# A nanobody on the helical face of a DnaD domain protein

The surface this nanobody covers belongs to a DnaD domain protein from Halalkalibacter. It is built mostly from helices, with short stretches of loop at the edges, and it mixes aliphatic and aromatic side chains with acidic and basic ones.

Target sequence: MDLQQNQRKDSVTGLSEEEKVINYYETITLEKLLKERYEGSKLVKEDLEMIQELQSNFKLPDPVIKVLIDFVFITQDFQLPKFRIDQIASDWSRKKVSTVKQAMEFAKSELDYSRR

Starting nanobody: QVQLQESGGGLVQAGGSLRVSCAASGRTFGIISMAWFRQAPGKEREFLAAMKRDGDTDYGDSVRGRFTISRDYAKNSVDLQLDGLRPEDTAVYYCAARIFFGSIRSPEEADYWGQGTQVTVSS

This is the structural model for those sequences.
């Protein structure tokens, strides 16, 4: 029942709610994503450097990197601690996470494991 | 971890109104969907309304035309205005949030829950 509702297309756009989220991450630029998350606050130089290291040190597609960043924002009180970024990026690289859907599924699995 | 805090519940006469609010920690409006559910004693949690990631709204049939979900940017909250309240609206009202996946219409879709706020409607 819930699967049918999650697959139902929006009559205006032709996309299900899941497809809308996937399309968002696939089309937004990293720069625009970060600007939206900081809501006019200035990006900290350390965060920019860490994100550049993430892009160059791990073989993850850009859309997957965007999901990873949002997951860390959500779980780390809107901070991007390097140890957490590196931990997740290493894990997802090893698991060959290559799509937004996979990234979201692995993020949800990690959230469930870490809940207390 | 996202923390959700409900407020605004209380006792109200039938026909009255209340506004319940759900504040989420951090700047979550662009990353998560938020929804309101309620649970009366001995019943399952019932979907009331959702504010999707993109700002669109969704409503349960039982509250059509009586409840309104909205964002309150000054309070960093998602609010539910409860109008035309009836004794059968008596329940604990819960805020829920979901990362990444759009709408929330069932309890299984929620990643985070608040503690709930009691709404009691007297005749």
């Amino acid at each position: 029942m819930d699967l049918q509702q999650n697959q139902r297309k929006d009559s205006v756009t032709g996309l299900s709610e899941e497809e809308k989220v996937i399309n968002y991450y696939e089309t937004i630029t990293l720069e625009k994503l970060l600007k939206e998350r900081y809501e006019g606050s200035k990006l900290v130089k350390e965060d920019l450097e860490m994100i550049q290291e993430l892009q160059s040190n791990f073989k993850l597609p850009d859309p997957v990197i965007k999901v990873l960043i949002d997951f860390v924002f959500i779980t780390q009180d809107f901070q991007l601690p390097k140890f957490r970024i590196d931990q997740i990026a290493s894990d997802w690289s090893r698991k060959k996470v290559s799509t937004v859907k996979q990234a979201m599924e692995f993020a949800k699995s990690e959230l469930d494991y870490s809940r207390r | 971890q996202v923390q959700l805090q409900e407020s605004g519940g209380g006792l109200v006469q039938a026909g009255g109104s209340l506004r319940v609010s759900c504040a989420a920690s951090g700047r979550t409006f662009g990353i998560i969907s938020m929804a309101w559910f309620r649970q009366a004693p001995g019943k399952e949690r019932e979907f009331l309304a959702a504010m999707k990631r993109d700002g669109d709204t969704d409503y349960g049939d039982s509250v059509r035309g009586r409840f309104t979900i909205s964002r309150d940017y000054a309070k960093n909250s998602v609010d539910l205005q409860l109008d035309g309240l009836r004794p059968e609206d008596t329940a604990v009202y819960y805020c829920a949030a979901r990362i990444f996946f759009g709408s929330i219409r069932s309890p299984e879709e929620a990643d985070y829950w608040g503690q709930g706020t009691q709404v009691t409607v007297s005749s």

Residues are numbered sequentially along each chain, without an antibody numbering scheme. All structures and outcomes here express a prediction model's judgment of the interface, and none comes from the laboratory. Each design is made from the best one so far, called the parent, and is compared with it. Changes are always in the binder.

## CDR3 against the helices

The first design combines F101V and E109T in CDR3. In the parent, F101 only grazes the target's E17 and V21, and E109 lies lightly against the target's N6. The design ranks worse. V101 settles against the target's E18, V21 and M104, while T109 just reaches its K108. These contacts do not explain the decline, and neither change is kept.

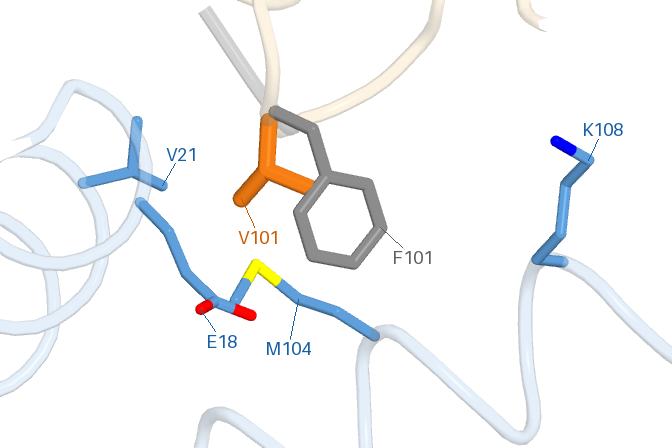
F101V beside the target's E18, V21, M104 and K108, with the old side chain in gray, the new one in orange and target residues in blue. Only one of the repeated predictions is pictured each time, with dashes for its possible hydrogen bonds; the discussion ignores those that don't recur across predictions.

Next come I99V and F100Y. The binder's I99 rests on the target's I74 and K108, and F100 sits among the target's Y25, V67, M104 and A107. Predicted affinity decreases sharply, and the calculation finds no reliable placement for the binder. Valine shortens one nonpolar contact and tyrosine brings a hydroxyl into largely nonpolar surroundings, so either could be responsible.

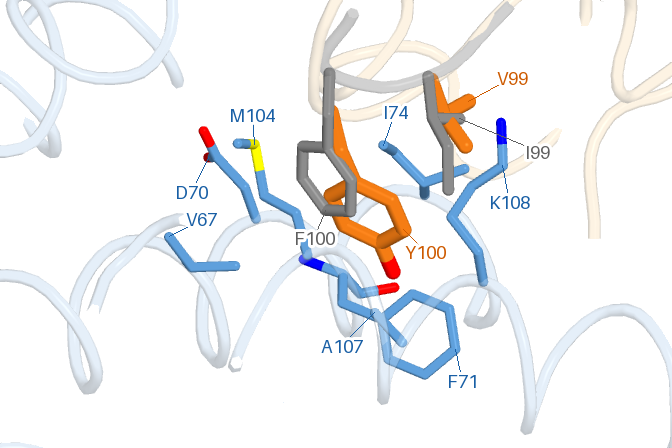
I99V and F100Y laid onto the parent's pose, near the target's V67, F71, I74, M104 and A107.

F100K replaces the same ring and is paired with D111H. The binder's D111 forms a salt bridge with the target's K108, lies against L111 and makes a backbone hydrogen bond to R115. The modelled interaction gets weaker. The binder adopts a different pose, in which neither new residue keeps a steady contact. A charged lysine is probably a poor substitute for a ring in a nonpolar site, although the histidine may contribute.

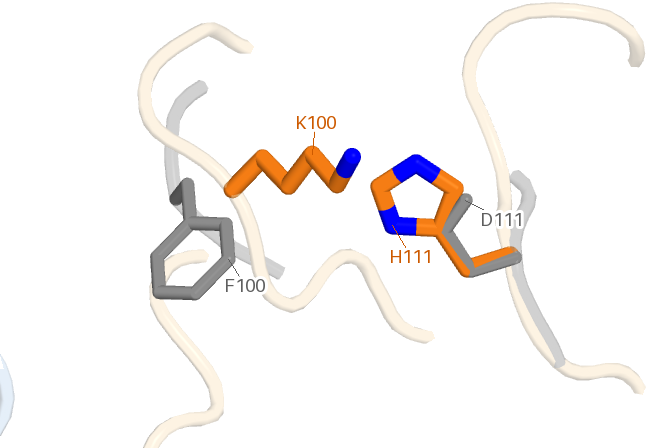
F100K and D111H, with the old binder laid onto the new pose and no target residue close enough to be drawn.

E109K alone reverses the charge of the residue that brushes the target's N6. The ranking is essentially unchanged, and the parent stays. K109 finds no lasting partner. Elsewhere, the binder's K52 loses its salt bridge with the target's E17, and the binder's D54 gains one with the target's K20. Position 109 seems too peripheral in this pose for its charge to matter much.

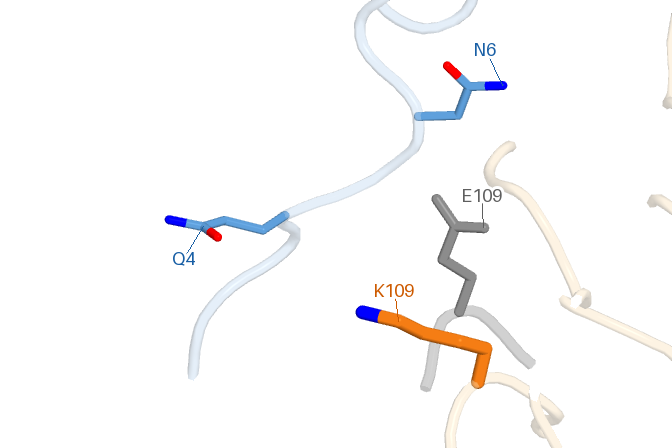
E109K near the target's Q4 and N6.

## The surface around the target's I74

I31Q alters a CDR1 residue that nestles among the target's R37, D70, I74 and F78. The change is strongly disfavored by the calculation. Q31 touches R37 and hydrogen-bonds to it, but loses the other contacts. The likely lesson is that a new hydrogen bond cannot repay the loss of a branched hydrocarbon covering I74 and F78.

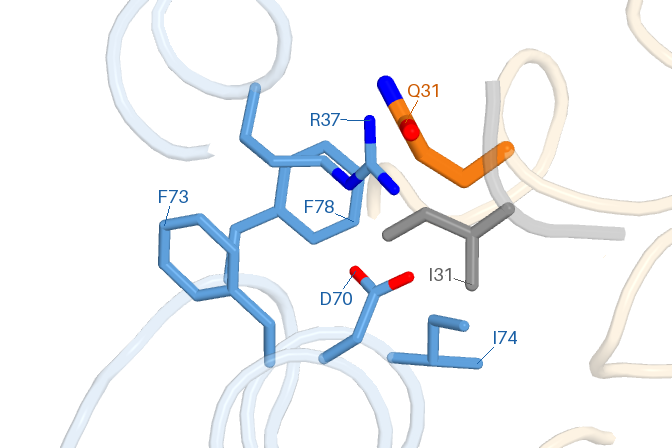
I31Q among the target's R37, D70, F73, I74 and F78.

At the end of CDR3, the binder's Y112 lies across the target's I74 and L111. With Y112E, predicted affinity decreases. The glutamate only skims the target's L111 and R115, and forms no salt bridge with the arginine. A carboxylate presumably cannot cover this aliphatic surface as a ring does.

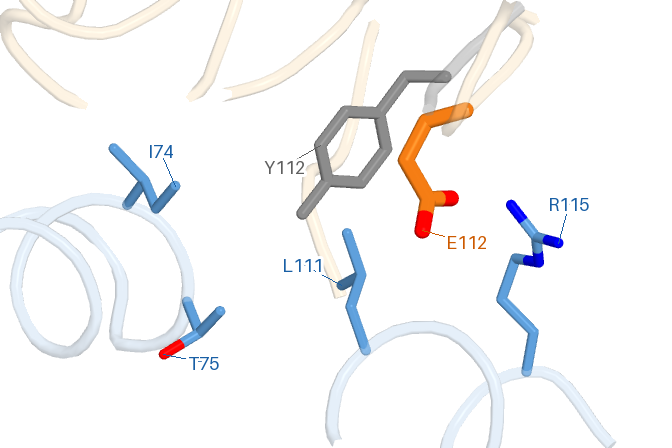
Y112E beside the target's I74, T75, L111 and R115.

Y112W puts a larger ring in place of the same tyrosine over the target's I74 and L111. The modelled interaction gets stronger, and this design becomes the parent. W112 rests on L111, while the binder's V2 and T28 now meet I74. The binder's R27 also trades a hydrogen bond to the target's S41 for one to the backbone of R37. Taken with the glutamate result, this suggests that position 112 benefits from a broad nonpolar face, perhaps partly through how it seats its neighbors.

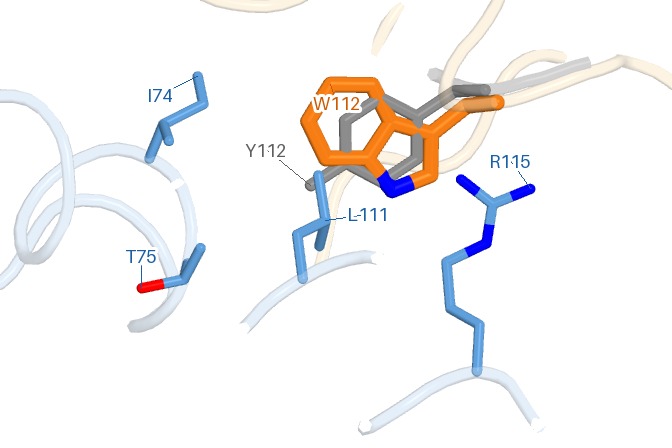
Y112W beside the target's I74, T75, L111 and R115.

## CDR1 and its neighbors near the target's R37

R27Q and F101L are made together. The binder's R27 bonds to the backbone of the target's R37 and lies against E39, while F101 now contacts the target's E18, M104 and K108. Predicted affinity holds about level, and the changes are not carried forward. Q27 makes only glancing contacts around the target's R37, S41 and F78, and L101 retains E18 alone. Unless the two effects cancel, neither original side chain appears essential.

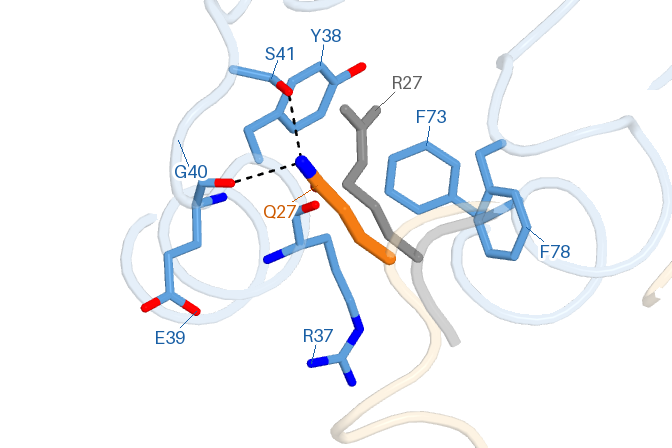
R27Q near the target's R37, Y38, E39, S41 and F78.

T28L and G30Q both enlarge CDR1 residues. T28 touches the target's I74 and F78, and G30 makes a backbone hydrogen bond to the target's R37. This pair ranks worse than the parent. L28 keeps I74 but loses F78, and Q30 bonds to the backbone of the target's E36 instead. The loop may fit more closely with small residues here, though the two effects cannot be separated.

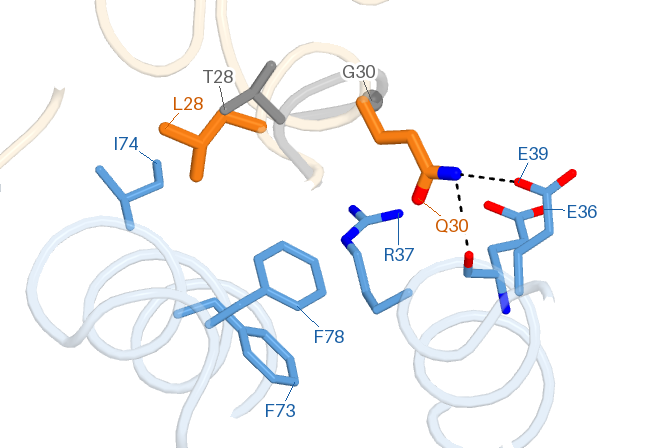
T28L and G30Q near the target's E36, R37, I74 and F78.

The following design joins I32L in CDR1 with K52G in CDR2. I32 leans on the target's I74, and K52 lies against the target's E17 in a salt bridge. The calculation favors the pair, and both changes pass into the new parent. L32 still meets I74, whereas G52 has no steady contact. The binder's S103 now hydrogen-bonds to E17, and W112 reaches I74. Removing the lysine may let CDR3 approach E17, or leucine may simply fit better. In either case, the salt bridge is dispensable in this design.

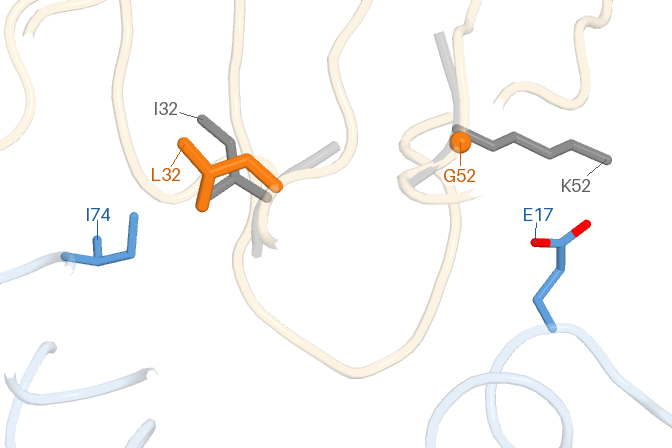
I32L and K52G with the target's E17 and I74.

G30W and L32Y bring aromatic rings into CDR1. In this parent, G30 is only faintly in touch with the target's Y24 and R37, and L32 rests on I74. The modelled interaction gets much weaker. W30 contacts the target's R37 and hydrogen-bonds to E39, and Y32 stays on I74. However, the pose shifts and the binder's F101 leaves the target's E18, M104 and E105. The added bulk probably gains local contacts at the expense of the overall fit.

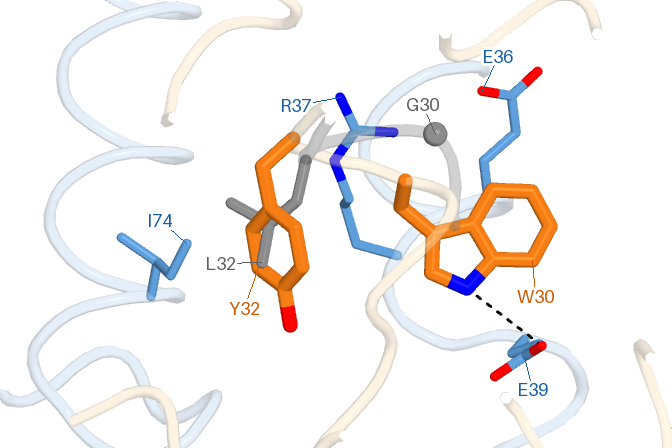
G30W and L32Y near the target's E36, R37, E39 and I74.

## Between the target's F71 and L111

T28Y and I99F replace a threonine that grazes the target's I74 and an isoleucine that lies on its F71 and I74. The design ranks far worse. Y28 hydrogen-bonds to the target's D77 and the backbone of I74, and F99 extends to D70. Meanwhile the binder's F100 loses the target's F71, and S103 loses its bond to E17. One or both rings may nudge CDR3 out of position.

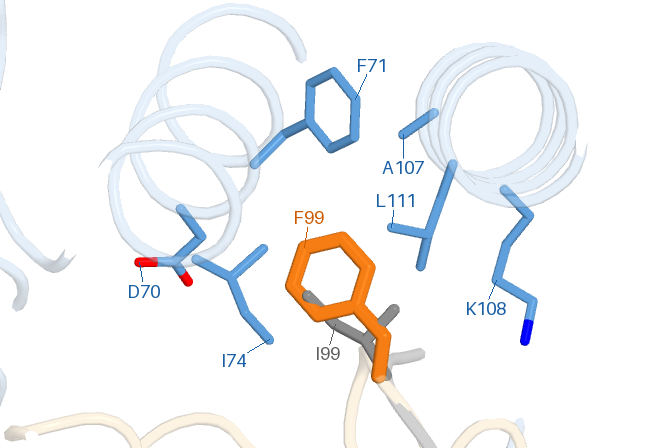
I99F among the target's D70, F71, I74, A107, K108 and L111.

I99L changes only the branching of the side chain on the target's F71 and I74. Predicted affinity decreases. L99 keeps F71 but exchanges I74 for the target's L111. The binder's F101 loses the target's E105 and K108, and S103 no longer bonds to E17. Because leucine and isoleucine are alike in size and both nonpolar, shape is the probable cause.

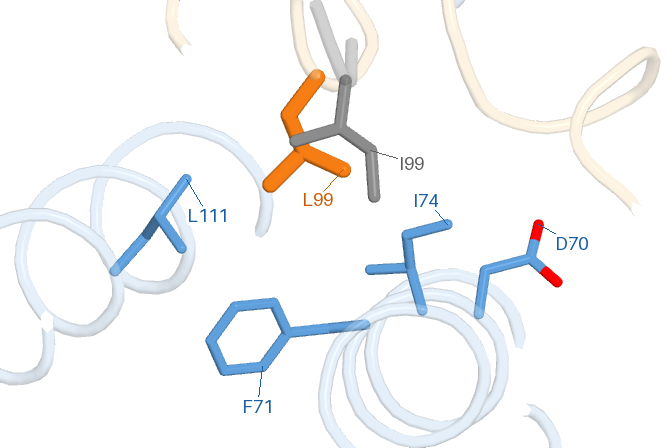
I99L beside the target's D70, F71, I74 and L111.

D111W removes the binder's aspartate, which pairs with the target's K108, touches L111 and makes a backbone bond to R115, but also sits near the like-charged D112 of the target. The calculation shows no clear preference, so the parent is retained. W111 lies against K108 and L111 and preserves the backbone bond. Added nonpolar contact and relief from charge repulsion may offset the lost salt bridge.

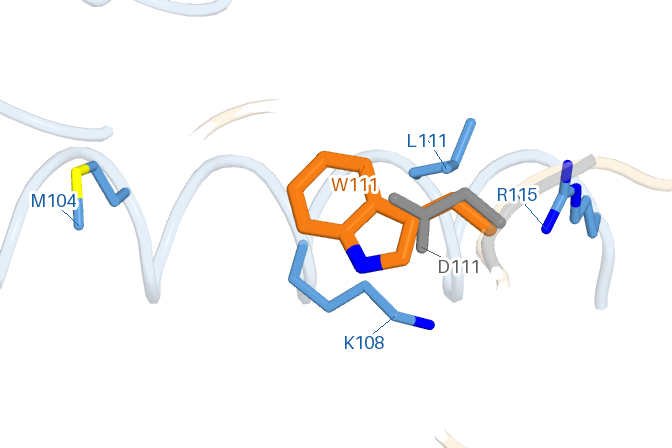
D111W near the target's M104, K108, L111 and R115.

## From the target's F78 across to K108

R27P and R98A remove two of the binder's arginines. R27 now lies on the target's F78, while R98 sits close to the positive charge of the target's K108. Predicted affinity increases, and both changes are carried forward. P27 contacts the target's F73 as well as F78, and A98 has no steady partner. The binder's I99 gains a backbone hydrogen bond to K108, which F100 also reaches. Relief of repulsion and the fit of proline against aromatic rings are both plausible reasons, and this design cannot distinguish them.

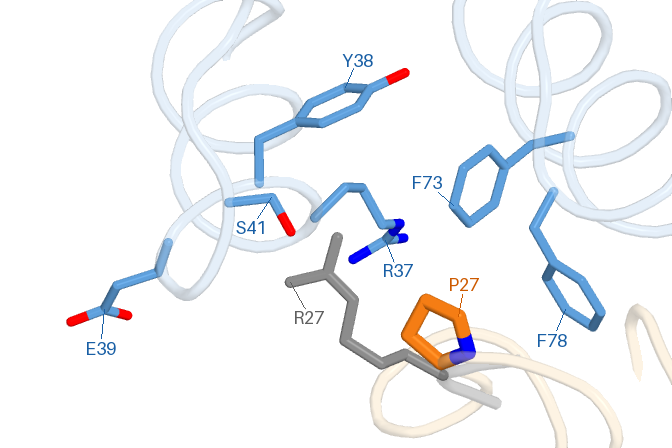
R27P near the target's R37, Y38, F73 and F78.

L32K places a charge where the binder's leucine meets the target's I74. The calculation strongly disfavors it. The pose shifts, leaving K32 against the target's V21. The binder's I31 loses the target's R37, and Q1 loses its backbone bond with the target's T75. The site next to I74 probably cannot accommodate a charged group in the parent's arrangement.

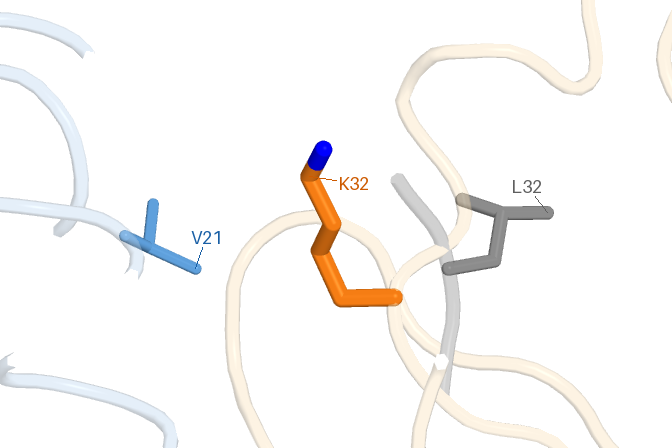
L32K near the target's V21, with the old binder laid onto the new pose.

F100E comes together with S103N. By now F100 is surrounded by the target's V21, Y25, V67, F71, M104, A107 and K108, and S103 makes backbone hydrogen bonds to the target's R8 and E17. The modelled interaction gets far weaker, and no dependable pose emerges. The cost of burying a carboxylate in this mostly nonpolar pocket is the likeliest explanation, although the asparagine is not tested alone.

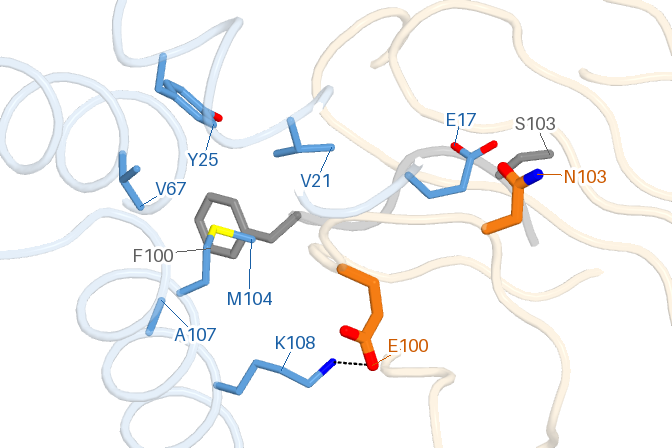
F100E and S103N with the target's E17, V21, Y25, V67, M104, A107 and K108.

I31S and D111Y act on separate loops. I31 contacts the target's R37, D70, F73 and I74, while the binder's D111 holds its contacts with the target's K108, L111 and R115. The design ranks much worse, and the parent stands. In a shifted pose, S31 touches only I74, and Y111 lies on K108 and L111 without the bond to R115. Since tryptophan is tolerated at 111 and glutamine at 31 is not, suspicion falls mainly on the serine.

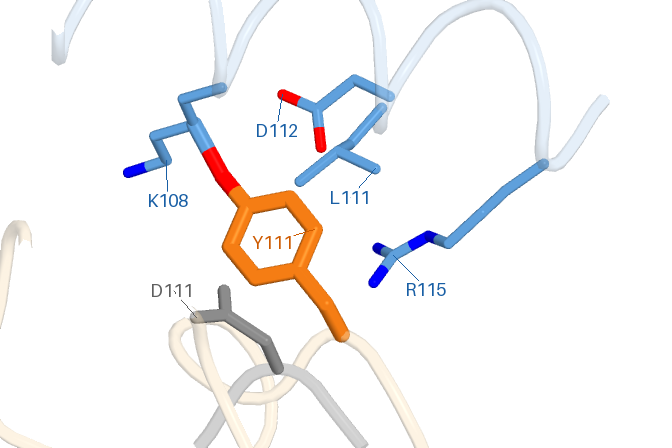
D111Y near the target's K108, L111, D112 and R115.

## The interface as a whole

The best design carries R27P, I32L, K52G, R98A and Y112W. It ranks far better than the starting nanobody, and its interface is predicted with confidence.

Final nanobody: QVQLQESGGGLVQAGGSLRVSCAASGPTFGILSMAWFRQAPGKEREFLAAMGRDGDTDYGDSVRGRFTISRDYAKNSVDLQLDGLRPEDTAVYYCAAAIFFGSIRSPEEADWWGQGTQVTVSS

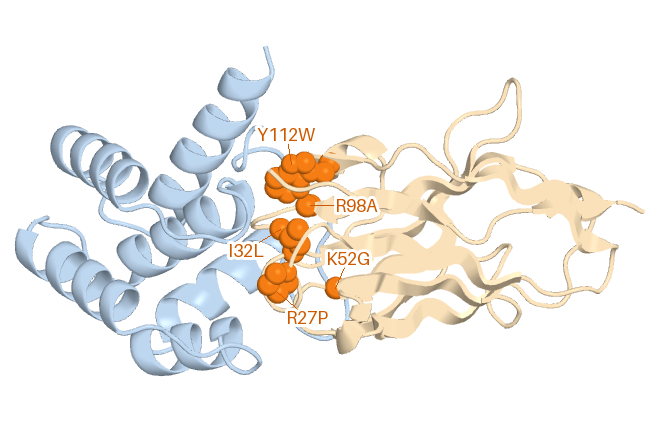
The final complex, with the target in pale blue, the binder in pale orange and the side chains that differ from the start as orange spheres.

The predictions favor a binder that covers two neighboring nonpolar regions of this target. One centers on the target's I74, which the binder surrounds with I31, L32, I99 and W112. Aliphatic side chains are preferred at 31 and 32, isoleucine specifically at 99, and a large aromatic ring at 112, where it also covers the target's L111. The other is the pocket lined by the target's V21, Y25, V67, F71, M104 and A107, which holds the binder's F100. Every design that replaces this phenylalanine ranks worse, though each also contains a second change.

Around that core, the calculation favors proline at binder position 27 against the target's F73 and F78 together with alanine at 98, which removes a positive charge near the target's K108. Glycine at 52 is favored in combination with leucine at 32. Salt bridges appear less important than nonpolar fit, since binder position 111 tolerates tryptophan and 109 tolerates lysine in the parents where they are tried.

The predictions argue against polar or charged side chains at binder positions 31, 32, 100 and 112, and, less conclusively, against added bulk at 28 and 30. A new hydrogen bond at the rim is not expected to make up for disturbing the packing around the target's I74 or the seating of CDR3.